Editing a minibinder against a DUF4189 domain-containing protein

A phenylalanine projects from a helix of the target, a DUF4189 domain-containing protein from Rhodospirillales, and helices 2 and 4 of a 91-residue minibinder gather around its ring. All structures and binding outcomes here are computed predictions, not measurements.

Target sequence: MKWFLGPLLALQVAQSDGLTPAVTLSQEAWAGYQFYLLSMGSGTGTFAVSPDGRGWGFSYCATGNCGGDNRELALAKCKERAQFDCIVFALNDRVQVQYSVQ

Starting binder: GKKFNFEEILEDIEELIEEIIEVMKEVEESEDDDDEIAEVIAKIAALIVKNKITLEQIKALLEYLAEQGSPKFAELFDYLLRVAAALLEEQ

That phenylalanine is Phe35. Each step edits the current lead, initially the starting binder, and edits carry forward only where stated.

Step 1 makes D34M and A38L in helix 2. Binder Asp34 hydrogen bonds to target Tyr60, and Ala38 sits against target Phe35, Trp56 and Phe58. Predicted binding is sharply reduced, and the binder has no reliable placement. Leucine may overfill the aromatic patch, though the hydrogen-bonding acid is removed too.

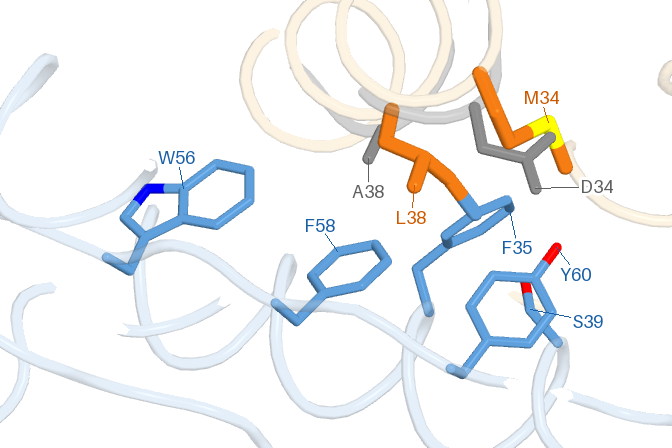
A38L and D34M, old side chains in gray and new in orange, with target Phe35, Trp56, Phe58 and Tyr60 in blue. Each close-up shows one of several predicted models, with close polar atoms joined by dashes; some don't hold up in repeat predictions, and the text doesn't count them.

Step 2 pairs F77L with L87V in helix 4. Binder Phe77 has no lasting target contact, while Leu87 touches target Trp30, Ala31 and Gln34. Predicted binding is improved, and both edits are kept. Val87 still meets Trp30 and Ala31, and Leu77 stays off the interface. Either smaller side chain might let the helix settle better.

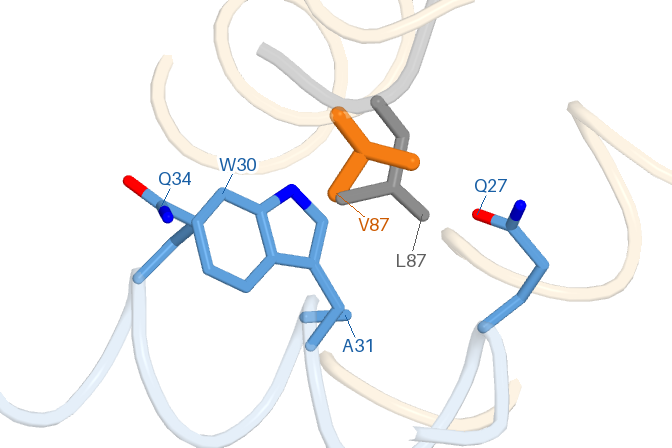
L87V beside target Trp30, Ala31 and Gln34.

Step 3 lengthens the acid bonded to target Tyr60 with D34E, and adds E63D away from the interface in helix 3. The pair improves predicted binding and joins the current lead. Glu34 keeps the hydrogen bond and also lies against target Phe35 and Tyr60, while binder Lys43 now meets target Glu28. The extra methylene may help, but its effect is not isolated.

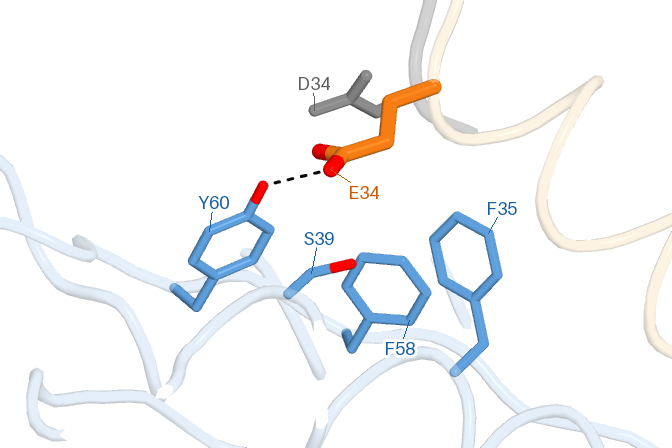
D34E with target Phe35 and Tyr60.

Step 4 introduces A46Y and A86H. Ala46 in binder helix 2 touches target Gln27 and Glu28, and Ala86 in helix 4 touches target Gln34. The result is a large reduction in predicted binding. No dependable complex emerges, perhaps because one or both rings need more room than the alanines leave.

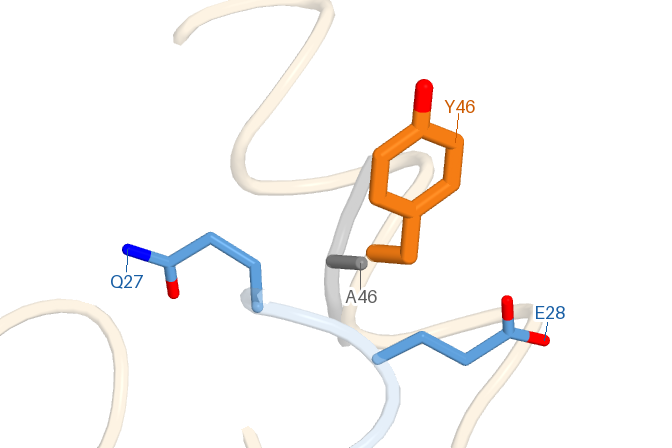
A46Y near target Gln27 and Glu28.

Step 5 makes Y79I and V87Y in helix 4. Binder Tyr79 rests on target Phe35 and Leu38 and hydrogen bonds to Ser39, while Val87 meets target Trp30 and Ala31. Predicted binding is greatly reduced, leaving the binding mode uncertain. Isoleucine cannot supply that hydrogen bond, and tyrosine at 87 may crowd the target helix.

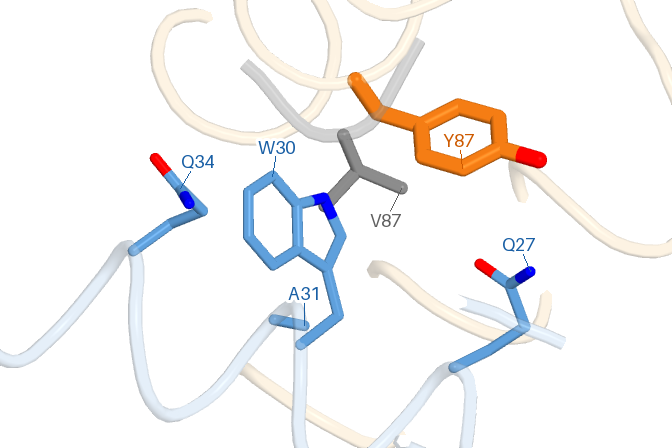
V87Y beside target Trp30, Ala31 and Gln34.

Step 6 applies E34F to the glutamate lying on target Phe35 and Tyr60, with E89Q at a noncontacting position in helix 4. Together they strongly reduce predicted binding. Phe34 touches Phe35 but loses Tyr60, which suggests that an aromatic contact is a poor substitute for the acid's bond to the tyrosine hydroxyl.

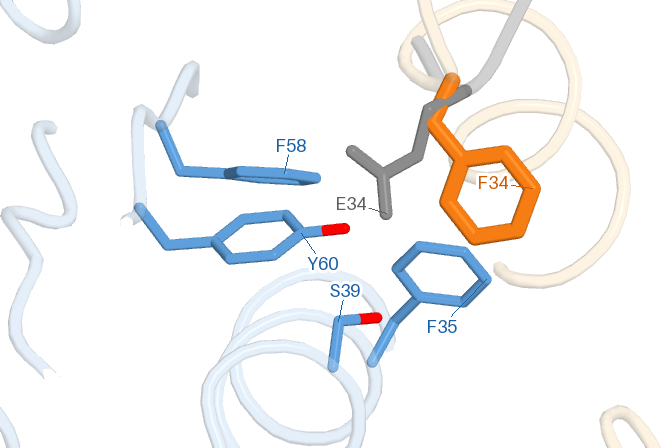
E34F with target Phe35, Phe58 and Tyr60.

Step 7 combines E34Q, E90H and Q91I. Binder Glu34 bonds to target Tyr60, while Glu90 and Gln91, at the binder's C-terminal end, graze target Trp30 and Gln27 respectively. Predicted binding is reduced by a wide margin. Gln34 retains the hydrogen bond but leaves Phe35, His90 meets target Trp30 and Val101, and Ile91 remains marginal. Binder Lys43 and Ala46 lose target Glu28, and Tyr79 loses its bond to target Ser39. The charge at 34 may matter, although any of the edits could be shifting the binder.

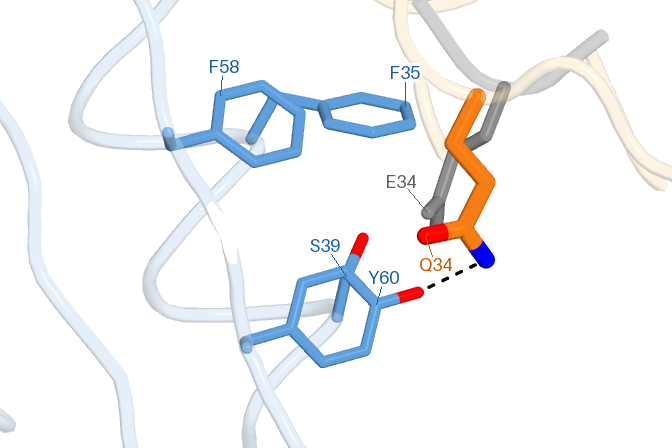
E34Q near target Phe35, Ser39 and Tyr60.

Step 8 tries I37Y, where helix 2 touches target Phe35, and E89K, off the interface. Predicted binding is reduced. Tyr37 still touches Phe35 and Lys89 finds no regular partner, so the contacts leave the loss unexplained.

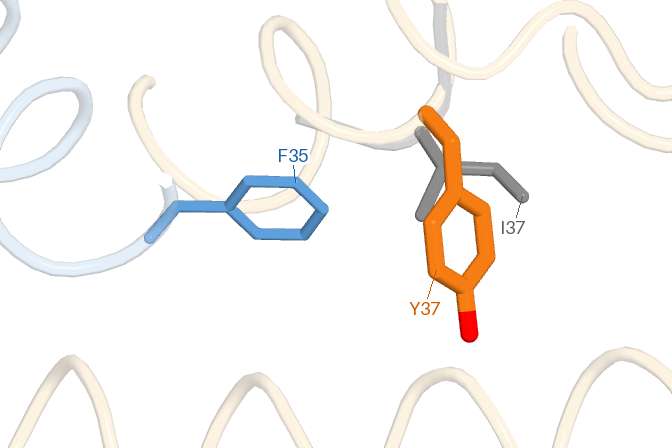
I37Y beside target Phe35.

Step 9 brings K43H, A46N and A86M. In the current lead, Lys43 meets target Glu28, Ala46 meets target Gln27 and Glu28, and Ala86 meets target Gln34. This set reduces predicted binding. Met86 extends to target Leu38, but His43 only brushes Glu28, Asn46 loses Gln27, and binder Ala42 parts from Glu28. Looser packing along helix 2 may outweigh the methionine's added reach.

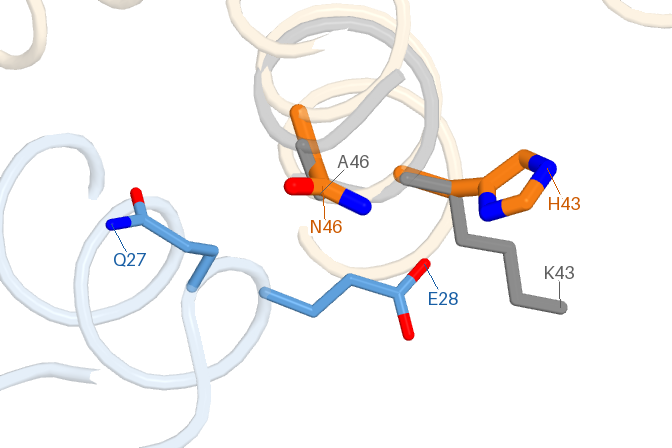
A46N and K43H with target Gln27 and Glu28.

Step 10 makes E34M and A42V. Binder Glu34 engages target Phe35 and Tyr60, and Ala42 fits against target Glu28, Ala31 and Trp56. Predicted binding comes out reduced. Met34 keeps only Phe35, Val42 keeps the alanine's neighbors, and binder Lys43 loses Glu28. The missing hydrogen bond or the bulkier valine could be responsible. Since methionine at 34 still permits a complex here, A38L probably contributed to the collapse in step 1.

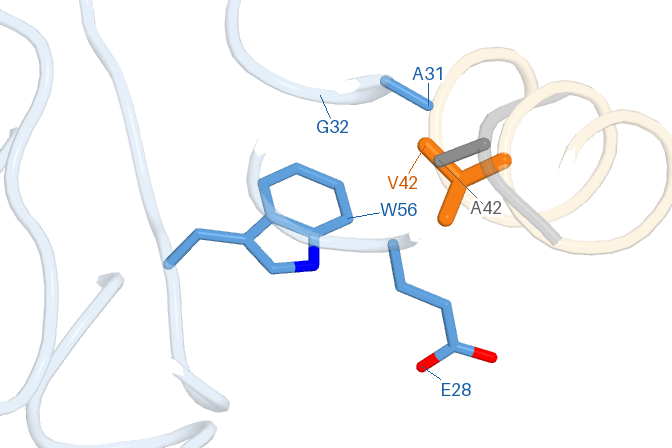
A42V among target Glu28, Ala31, Gly32 and Trp56.

Step 11 places V83L and E90D in helix 4. Binder Val83 nestles against target Ala31, Gln34 and Phe35, while Glu90 hardly reaches target Trp30. Predicted binding is severely reduced, with no trustworthy arrangement of the chains. Crowding at the central position 83 seems the likelier cause, though the edits are not tested separately.

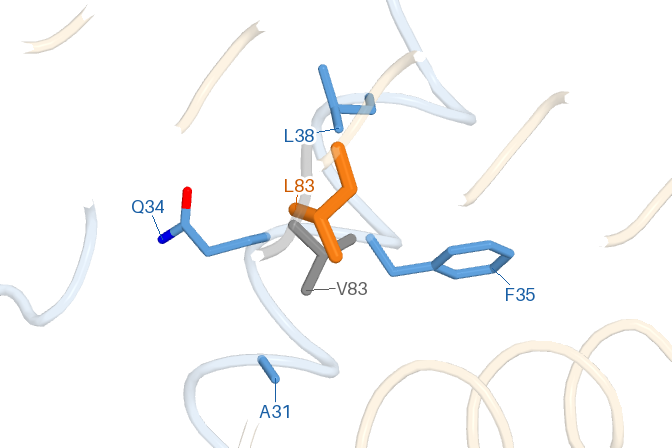
V83L with target Ala31, Gln34, Phe35 and Leu38.

Step 12 couples L81Y, at a helix 4 position without stable target contact, to E90S, where glutamate skims target Trp30. Predicted binding is improved, making this the current lead. Ser90 rests against Trp30 and hydrogen bonds to it, so a short hydroxyl side chain plausibly suits this edge. Tyr81 stays clear of the target but could contribute indirectly.

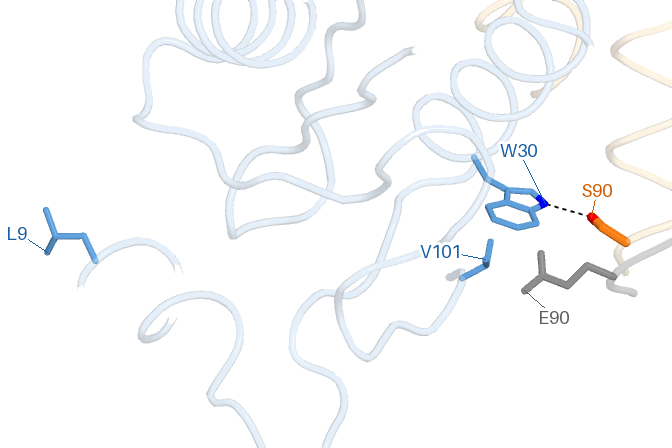
E90S near target Leu9, Trp30 and Val101.

Step 13 makes E31L in a loop, K50E in helix 2 and Y79K. Of the old residues only Tyr79 engages the target, at Phe35, Leu38 and Ser39. The edits improve predicted binding and all carry forward. Lys79 keeps those partners, including a hydrogen bond to Ser39, though the bond to that residue's backbone goes. Its long hydrocarbon stem and polar tip apparently stand in for tyrosine, but the contacts do not show where the gain comes from.

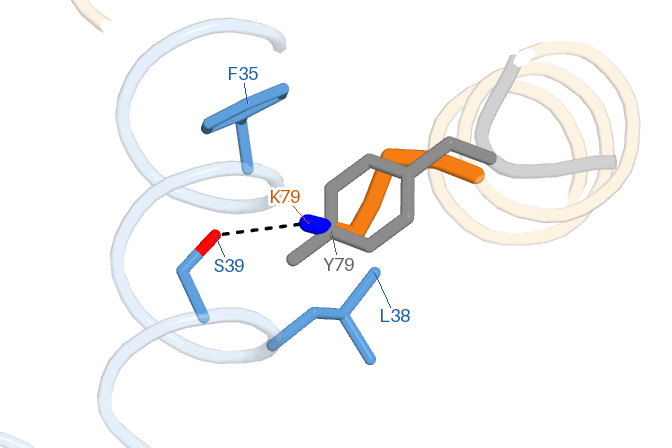
Y79K beside target Phe35, Leu38 and Ser39.

Step 14 introduces L65A in helix 3 and D78Q in helix 4, where neither old residue holds a target contact. Predicted binding is improved, and the current lead takes both. The new residues also stay off the target, so any benefit may act through the binder's own fold or charge.

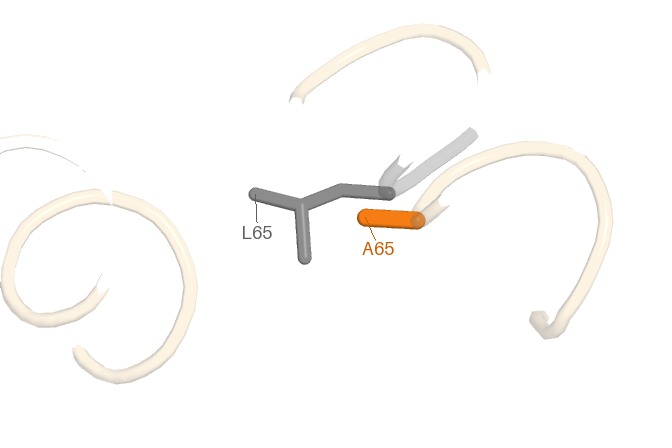
L65A, with no target residue close enough to be drawn.

Step 15 tries E34D and V49Q in helix 2. Binder Glu34 lies on target Phe35 and Tyr60, and Val49 just reaches target Gln27. Predicted binding is essentially unchanged, and the current lead stays. Asp34 keeps the Tyr60 hydrogen bond without the packing, Gln49 meets Gln27 more fully, and binder Glu39 is no longer close to the like-charged target Glu28. Gains and losses may cancel, or either acid may serve at 34.

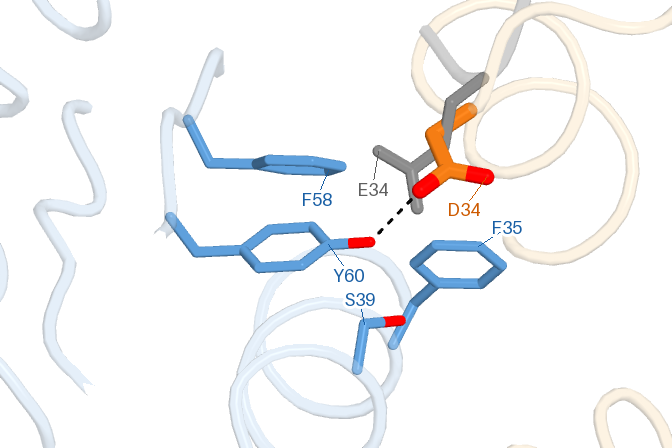
E34D with target Phe35 and Tyr60.

Step 16 shortens a helix 2 contact with target Phe35 through I41V, alongside K59E, off the interface in helix 3. The outcome is reduced predicted binding. Val41 still touches the ring but may cover it less well, and the charge reversal at 59 could also carry a cost.

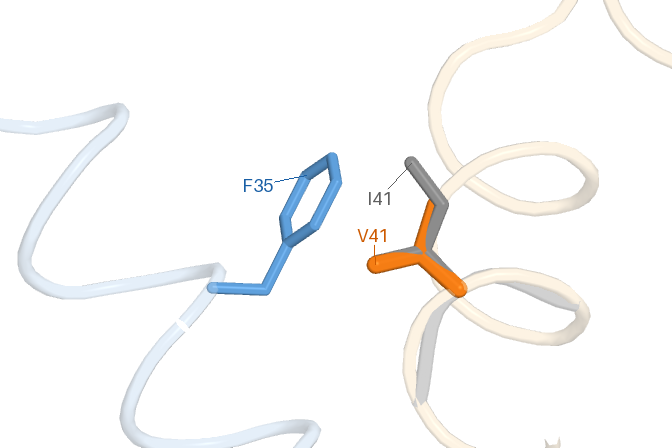
I41V beside target Phe35.

Step 17 makes M24L, at a noncontacting position in helix 1, and R82Q, where the helix 4 arginine leans on target Leu38. Predicted binding is reduced. Gln82 keeps that contact and Leu24 gains none, so the interface offers no clear cause.

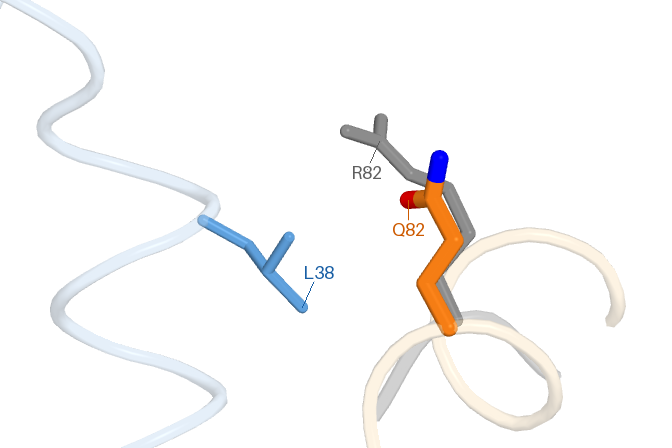
R82Q near target Leu38.

Step 18 combines E39G and V40A in helix 2 with K59E. Binder Glu39 sits near the negative charge of target Glu28, while Val40 and Lys59 have no persistent target partners. The combination reduces predicted binding. Gly39 makes only glancing contact with target Glu28, Trp56 and Arg81. Glycine removes the like-charge pairing but may weaken the helix, and K59E, shared with step 16, remains a suspect.

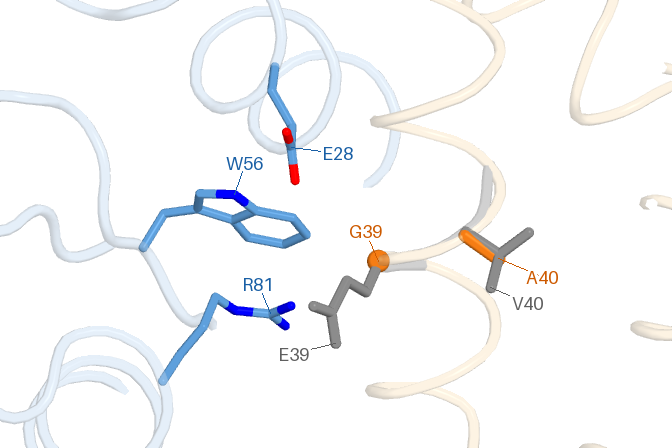
E39G and V40A with target Glu28, Trp56 and Arg81.

The best design is the one from step 14, with predicted binding greatly improved over the start. It carries E31L, D34E, K50E, E63D, L65A, F77L, D78Q, Y79K, L81Y, L87V and E90S.

Final binder: GKKFNFEEILEDIEELIEEIIEVMKEVEESLDDEDEIAEVIAKIAALIVENKITLEQIKALLDYAAEQGSPKFAELLQKLYRVAAAVLESQ

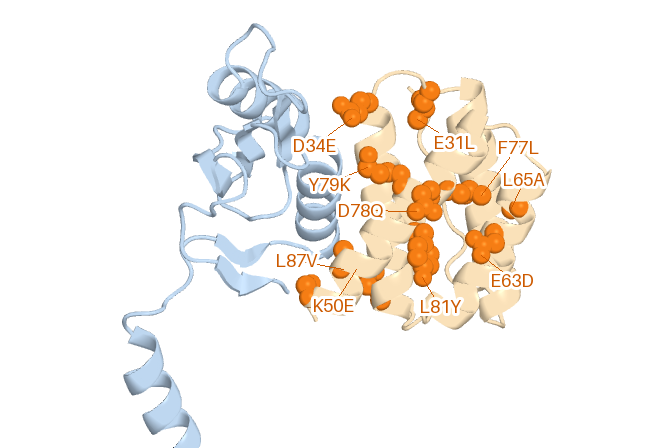
The final complex, target in pale blue and binder in pale orange, with side chains that differ from the start as orange spheres.

The predictions favor a binder whose helices lie close around target Phe35 and Ala31, with compact side chains at the center. Binder Ala38 and Ala42 face the patch around target Trp56, Ala46 meets target Gln27 and Glu28, and binder Val83, Ala86 and Val87 follow the target helix from Trp30 to Phe35. Every design that enlarges one of these has reduced predicted binding, though always alongside other edits. The favored design also retains Ile41 against target Phe35 and Arg82 against target Leu38.

Around that center, the predictions favor polar anchors: an acid at binder position 34 for target Tyr60, a long side chain with a polar tip at 79 for target Phe35 and Ser39, and serine at 90 for target Trp30. They argue against neutral replacements at 34 and against added bulk on the close-fitting face, even where a larger residue reaches more of the target.